Nanobody substitutions against a Lactobacillales HTH deoR-type domain-containing protein

The surface covered by this nanobody (VHH) comprised one face of a helix, the strand following it and the start of a loop on an HTH deoR-type domain-containing protein from Lactobacillales. All structures were computed, and the consequence of each substitution was judged from those predictions, not from measurement.

Target sequence: MAESRLFRILYLLLEKGSTTAPELARLFEVSVRTIYRDIERLSMAGIPLYSIPGKTGGIFLMKDFVLELIFFKLRK

Starting binder: QVQLQESGGGLVQAGGSLRLSCAASGRTSSLSVMGWFRKAPGKEREFVAAIILREGKTYYADSVKGRFAFSRDNAKNTVYLQMNSLKPEDTAVYYCVAVSWQPADVSDDEVYAYWGQGTQVTVSS

Modelled complex:
Amino acid sequence: MAESRLFRILYLLLEKGSTTAPELARLFEVSVRTIYRDIERLSMAGIPLYSIPGKTGGIFLMKDFVLELIFFKLRK
Amino acid sequence: QVQLQESGGGLVQAGGSLRLSCAASGRTSSLSVMGWFRKAPGKEREFVAAIILREGKTYYADSVKGRFAFSRDNAKNTVYLQMNSLKPEDTAVYYCVAVSWQPADVSDDEVYAYWGQGTQVTVSS
Repeated sequence: MAESRLFRILYLLLEKGSTTAPELARLFEVSVRTIYRDIERLSMAGIPLYSIPGKTGGIFLMKDFVLELIFFKLRK
Repeated sequence: QVQLQESGGGLVQAGGSLRLSCAASGRTSSLSVMGWFRKAPGKEREFVAAIILREGKTYYADSVKGRFAFSRDNAKNTVYLQMNSLKPEDTAVYYCVAVSWQPADVSDDEVYAYWGQGTQVTVSS
């Protein structure tokens, strides 16, 4: 499900700090274009994502996203 | 959802100028990058220019550097592409594009989620 994939991408980024569109495409067995659309959906939902080019690059959460960890706290 | 509407295309003689406009509507506060691609008959779609909205940093294809310039009007959610010293090779349909995150390669057309309908630019010799 697309919604499940969105949450899994977010949790991977929170856990590992970064990933790449090709890695996500392989993991979820979808095209890189589909991953870019998932990233757009997350960004429109307020998740501050960006990319750095090159072999050491990837898709990252902005450091200011610590406020989203506070989101779990506010639900309690 | 974001909608993009281009305008300002037309017919111009070589050496002339045009200014393209792209007005964004919908959830525009989330946009991170806006840009332009173009498609000429018999050619693949090619990158023209992009702007990182937060930083104001601009990128241009080599074929248009020094001739094309970006500007924007934040109050109207509109970007402009000033096209000077136009050549017949600039003849194409120009598409405004946008995305809500910052891609590593702004020249990769696959990263853009939102596309306008296109505006025709024709440069006669």

Residues were numbered sequentially along each chain, not by an antibody scheme. At the start, the binder's CDR3 lay against target Tyr36, Arg37, Ile39, Glu40, Ser43 and Met44 on the helix, Ser51 on the strand and Pro53 in the loop, while CDR1 also reached Met44. Each mutant was built on, and compared with, the best design so far, called the working design.

Changing binder Trp101 to Val and Ala104 to Met made predicted binding far weaker. Trp101 had rested against target Tyr36, Ile39, Glu40 and Ser43, and Ala104 against Ser51 and Pro53. The mutant could not be placed reliably. Losing the broad aromatic ring was a plausible cause, but the two substitutions were not separated.

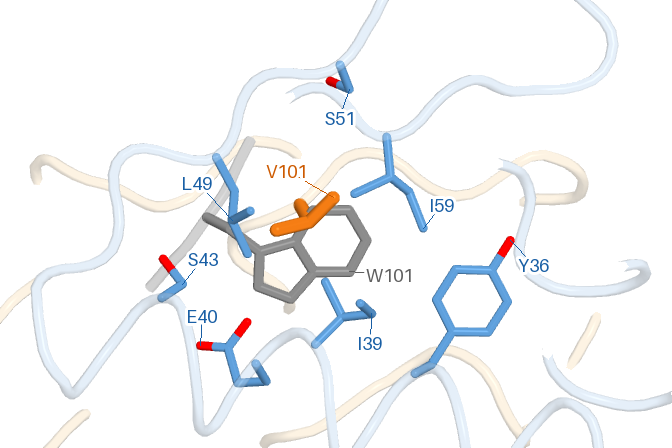
Trp101 to Val, with the old side chain gray, the new one orange and target residues, including Tyr36, Ile39, Glu40 and Ser43, blue. Here and below, any dashes link polar atoms that lie close in one sampled model; the text counts only contacts that most of the models share.

Modeling suggested that, upon changing Arg27 to Ala in CDR1, the binder roughly retained its affinity. The arginine had lain against target Met44 and hydrogen-bonded to its backbone. Alanine hardly reached Met44, and binder Ser30 lost its contact there too, so these CDR1 interactions appeared dispensable. With no clear gain, Arg27 stayed.

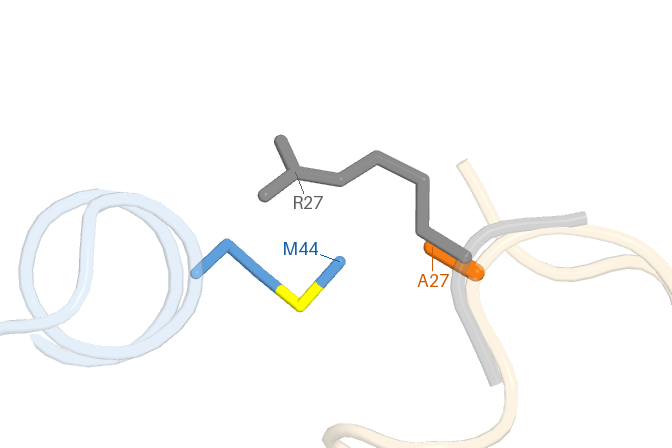
Arg27 to Ala, with target Met44.

The predicted effect of Tyr114 to Lys on binding was strongly detrimental. The binder's tyrosine had leaned on target Glu40 and hydrogen-bonded to it. Although lysine might have been expected to pair with that glutamate, no dependable bound arrangement emerged.

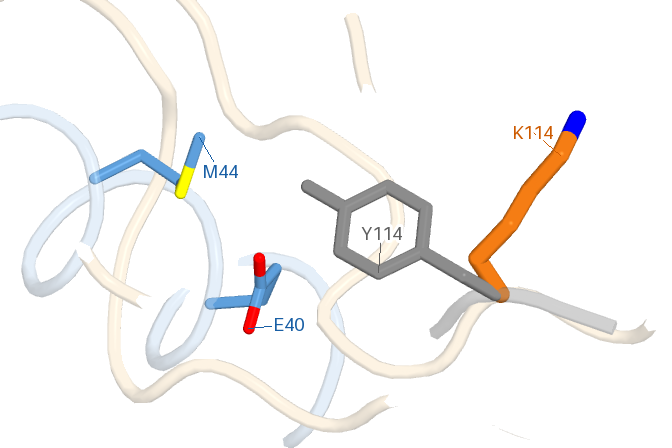
Tyr114 to Lys, laid onto the earlier design's pose, with target Glu40 and Met44.

The binder with Ser100 to Asn and Tyr114 to Trp was a far weaker predicted hit than the working design. Both original residues had hydrogen-bonded to target Glu40, and Ser100 had also touched target Met44. The mutant's placement was uncertain. Larger side chains may have crowded the glutamate, though neither could be blamed individually.

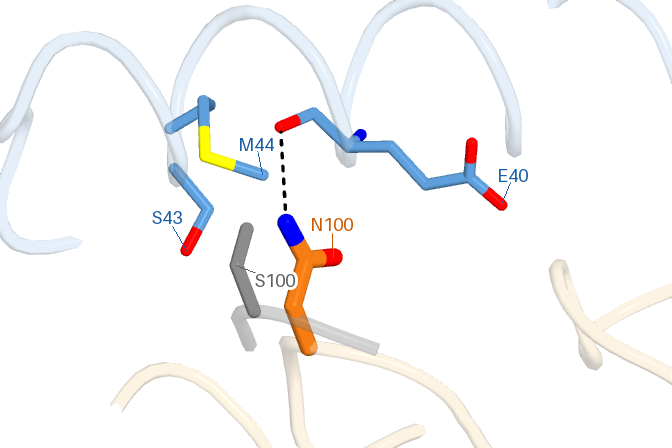
Ser100 to Asn, with target Glu40, Ser43 and Met44.

Binder Val99 was changed to Phe, and the computed outcome was a steep decline in binding. Valine had only grazed target Glu40, and the mutant gave no trustworthy complex, so direct contacts did not explain the loss. The bulky ring may have disturbed the shape of CDR3.

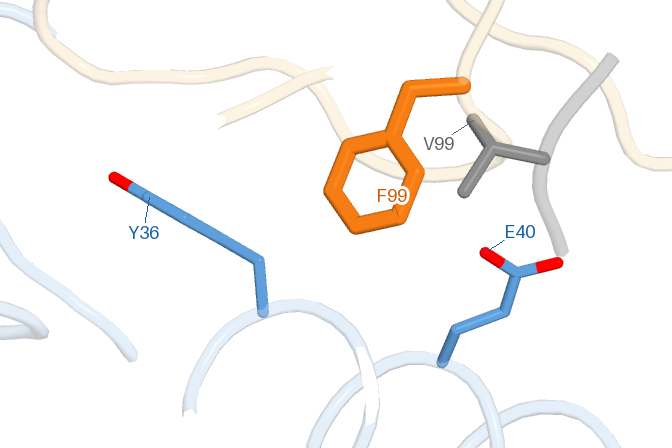
Val99 to Phe, with target Tyr36 and Glu40.

Changing binder Trp101 to Asn made modelled binding far weaker. The tryptophan had spread across the target helix from Tyr36 to Ser43, and without it the binder found no convincing position. A small polar amide probably could not replace a ring covering hydrophobic surface such as target Ile39.

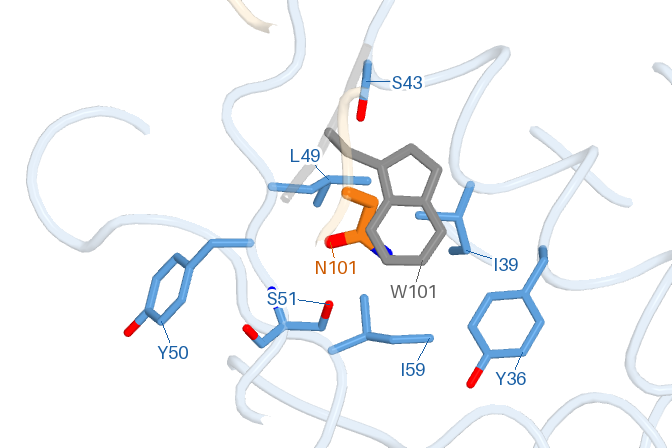
Trp101 to Asn, with target residues including Tyr36, Ile39, Ser43 and Leu49.

Modeling suggested that, upon changing Arg27 to Trp and Glu110 to Trp, the binder lost affinity. Trp27 still touched target Met44 but made no hydrogen bond, and binder Ser30 lost contact with that methionine. Trp110 kept target Tyr36 and reached Val32, but gave up its backbone hydrogen bond to target Arg37. The added aromatic surface brought no net benefit, and the cost could not be assigned to either site.

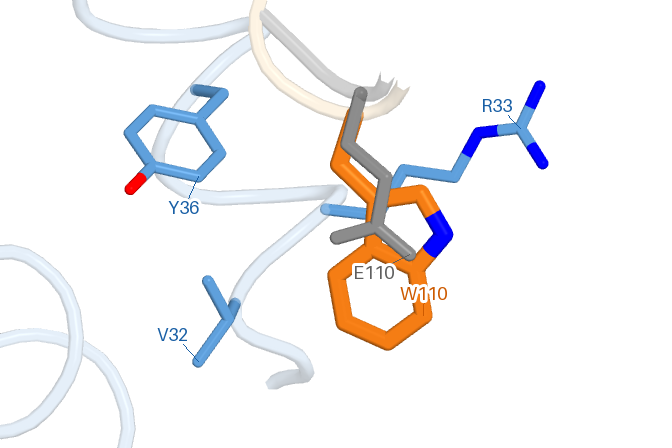
Glu110 to Trp, with target Val32, Arg33 and Tyr36.

The effect of Glu110 to Lys on predicted binding was about neutral. Lysine stayed against target Tyr36 and met Arg33, while the backbone bond to Arg37 disappeared. Target Arg33 also gained a salt bridge with binder Asp109 but came near the like-charged binder Arg45. These changes may have offset one another, and Glu110 was retained.

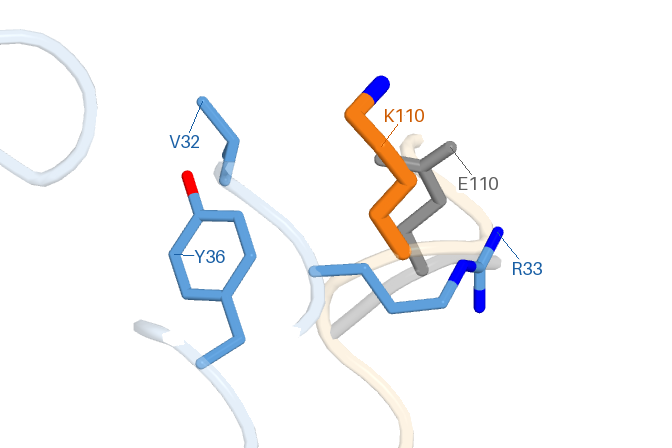
Glu110 to Lys, with target Val32, Arg33 and Tyr36.

With Ala113 to Lys, the binder was a weaker predicted hit than the working design. Alanine had sat against target Glu40, whereas the mutant could not be positioned with confidence. A long cationic side chain may have lacked room there or been repelled by nearby target Arg37.

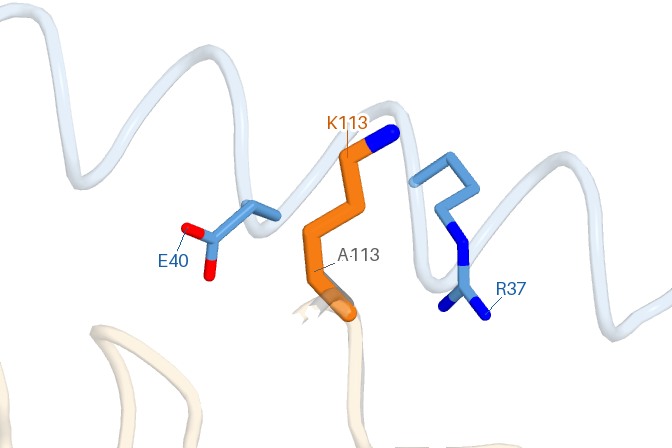
Ala113 to Lys, with target Arg37 and Glu40.

Binder Tyr114 was changed to Leu, with essentially no change in predicted binding. Leucine made no persistent target contact, and binder Arg27, Ser30 and Ser100 stopped resting on target Met44. The tyrosine's hydrogen bond to target Glu40 therefore seemed unnecessary, and the earlier lysine result more likely reflected a poor fit for a charged side chain. Leucine was not carried forward.

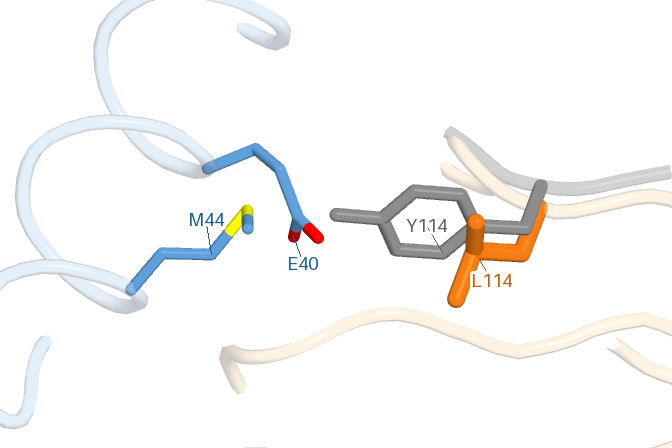
Tyr114 to Leu, with target Glu40 and Met44.

Changing binder Ala104 to Tyr and Asp108 to Asn made predicted binding stronger, and both entered the working design. Position 104 shifted from target Ser51 and Pro53 to Pro53 and Gly54, while position 108 only brushed target Tyr36 before and after. Binder Trp101 lost its packing against target Glu40, and binder Gln102 its main-chain pairing with Ser51. An aromatic ring against proline could have helped, as could removing a negative charge, but neither substitution was tested alone.

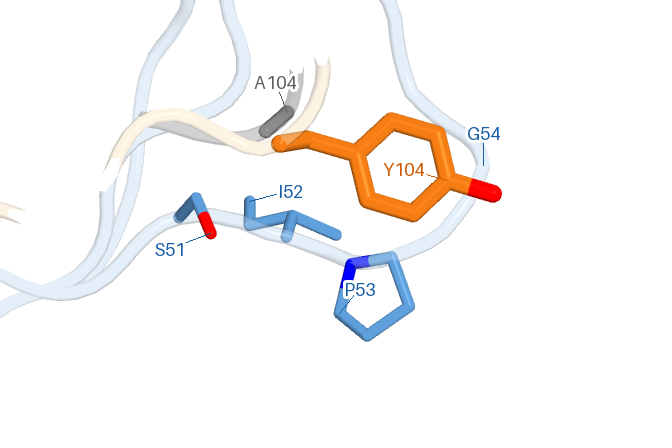
Ala104 to Tyr, with target Ser51, Ile52, Pro53 and Gly54.

Modeling suggested that, upon changing Pro103 to Thr, the binder gained affinity, and the substitution was kept. Proline had scarcely met target Ser51, whereas threonine hydrogen-bonded to it. Binder Trp101 gained contacts with target Leu49, Tyr50 and Ile59, although binder Gln102 lost a backbone bond to Ser51 and Tyr104 left target Gly54. Threonine's hydrogen-bonding groups and freer backbone probably suited the strand better.

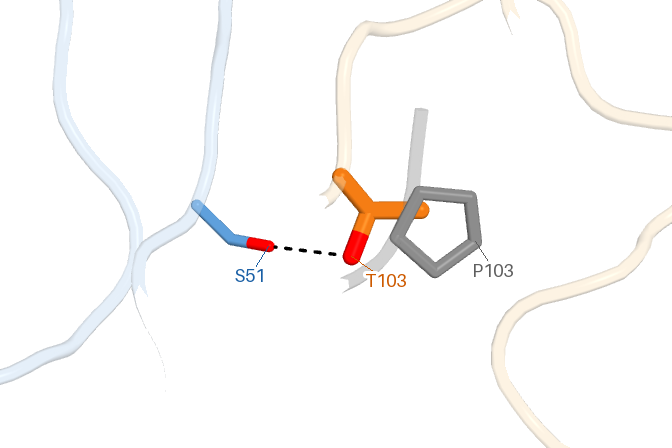
Pro103 to Thr, with target Ser51.

The computed effect of Tyr114 to Pro on binding was severely detrimental. The tyrosine's contacts with target Glu40 gave way to a complex too uncertain to interpret. Since leucine had been tolerated without those contacts, proline's constrained backbone and missing amide hydrogen were likelier causes.

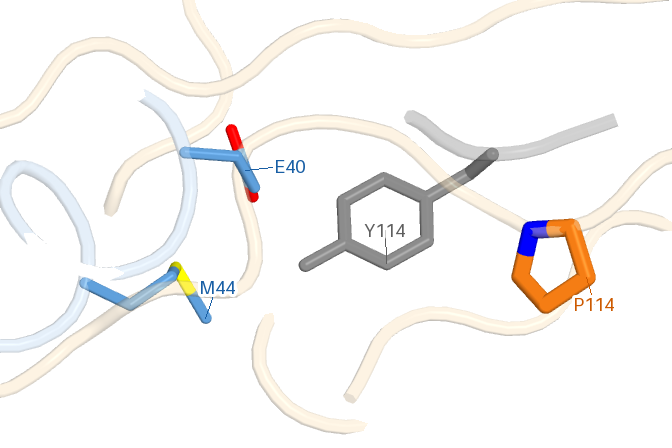
Tyr114 to Pro, laid onto the earlier design's pose, with target Glu40 and Met44.

The binder carrying Ser100 to His was a weaker modelled hit than the working design. Serine had by then been hydrogen-bonding to target Glu40 and Ser43 through both backbone and side chain. Histidine kept Glu40 and Met44 but lost Ser43, while binder Ser30 and Tyr114 lost packing on the helix. New backbone bonds from binder Trp101 to target Glu40 and from binder Glu110 to target Arg37 did not compensate, suggesting that a compact hydroxyl fitted this polar spot better.

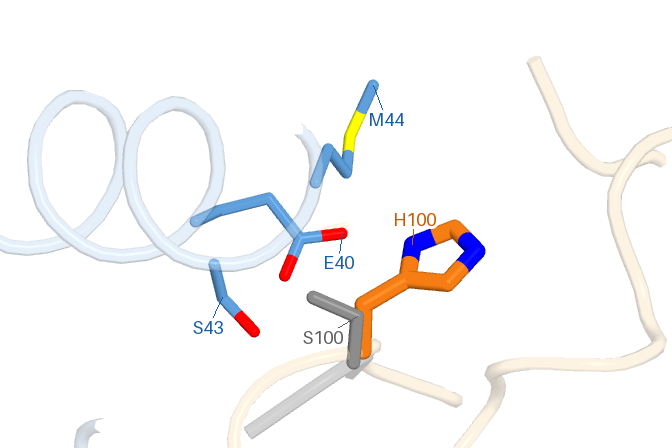
Ser100 to His, with target Glu40, Ser43 and Met44.

Binder Gln102 was changed to Val, and the outcome was an improvement in predicted binding. Both residues paired main chain to main chain with target Ser51 in this comparison, but valine also lay against target Tyr50. Contacts from binder Trp101 to target Ile59 and binder Tyr104 to target Pro53 were lost. Valine's nonpolar surface and preference for an extended backbone plausibly suited the strand, and it joined the working design.

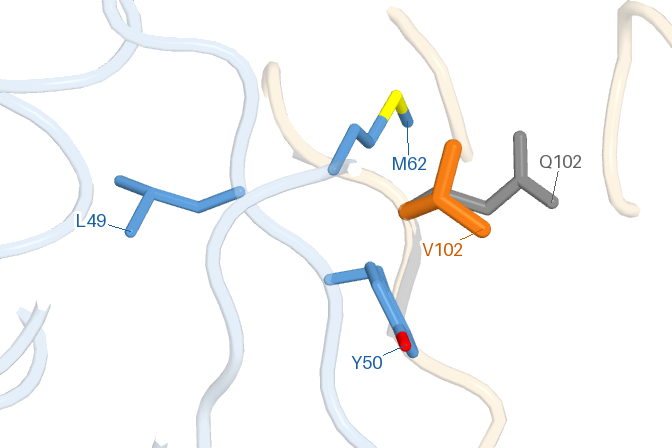
Gln102 to Val, with target Leu49, Tyr50 and Met62.

Changing binder Asp105 to Ile made predicted binding far weaker. Both side chains rested on target Pro53, so the contacts offered no explanation. Aspartate may have supported the loop's conformation in a way that a branched hydrophobic residue could not.

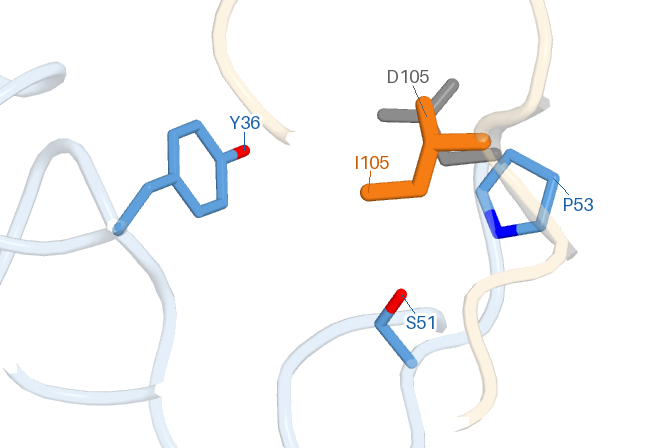
Asp105 to Ile, with target Tyr36, Ser51 and Pro53.

Modeling suggested that, upon changing Trp101 to Phe, the binder gained affinity, and this mutant became the working design. Phenylalanine kept target Ile39, Glu40, Ser43 and Leu49, gave up Tyr36, Tyr50 and Ser51, and added a backbone hydrogen bond to Ser43. The backbones of binder Glu110, Val111 and Tyr112 regained bonds to target Arg37. The smaller ring may have preserved hydrophobic cover while letting CDR3 settle onto the helix.

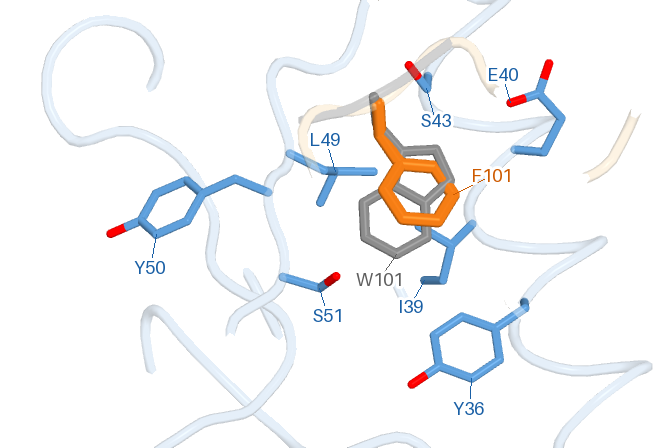
Trp101 to Phe, with target residues including Ile39, Glu40, Ser43 and Leu49.

The predicted effect of returning Thr103 to Pro was strongly detrimental to binding. The hydrogen bond to target Ser51 vanished, binder Ser100 lost its bonds to target Ser43, and binder Ser30 left Met44. New contacts from binder Phe101, Val102 and Tyr104 to target Tyr36, Ser51 and Gly57, respectively, did not make up the difference. Threonine, which stayed, appeared to help position the surrounding loop.

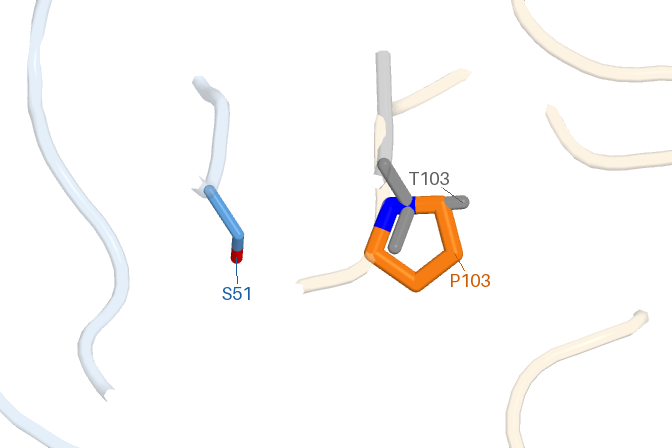
Thr103 to Pro, with target Ser51.

The best design overall combined Trp101 to Phe, Gln102 to Val, Pro103 to Thr, Ala104 to Tyr and Asp108 to Asn. It was predicted to bind far better than the starting binder, with a confidently modelled interface.

Final binder: QVQLQESGGGLVQAGGSLRLSCAASGRTSSLSVMGWFRKAPGKEREFVAAIILREGKTYYADSVKGRFAFSRDNAKNTVYLQMNSLKPEDTAVYYCVAVSFVTYDVSNDEVYAYWGQGTQVTVSS

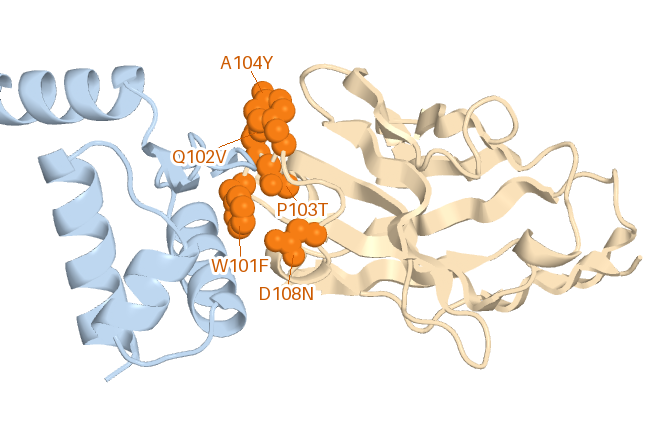
The whole final complex, with the target pale blue, the binder pale orange and side chains that differ from the start as orange spheres.

The predictions favored a binder whose CDR3 held both the target's helix and its strand. On the helix, they favored a small hydroxyl at binder position 100 for target Glu40 and Ser43, and an aromatic ring at 101 over target Ile39 and neighboring Leu49, with Phe preferred to Trp. The backbone of binder residues 110 to 112 engaged target Arg37. Along the strand, they favored binder Val102 against target Tyr50 and binder Thr103 bonded to Ser51, whose main chain paired with those of binder Val102 and Tyr104. The benefit of Tyr104 was seen only together with Asn108.

Binder positions 27, 110 and 114 had some latitude, accepting Ala, Lys and Leu, respectively. The predictions disfavored extra bulk at 99 or 100, a small polar residue at 101, proline at 103 or 114, isoleucine in place of Asp105, tryptophans at 27 and 110 together, and lysine at 113 or 114, despite the nearby negative charge of target Glu40.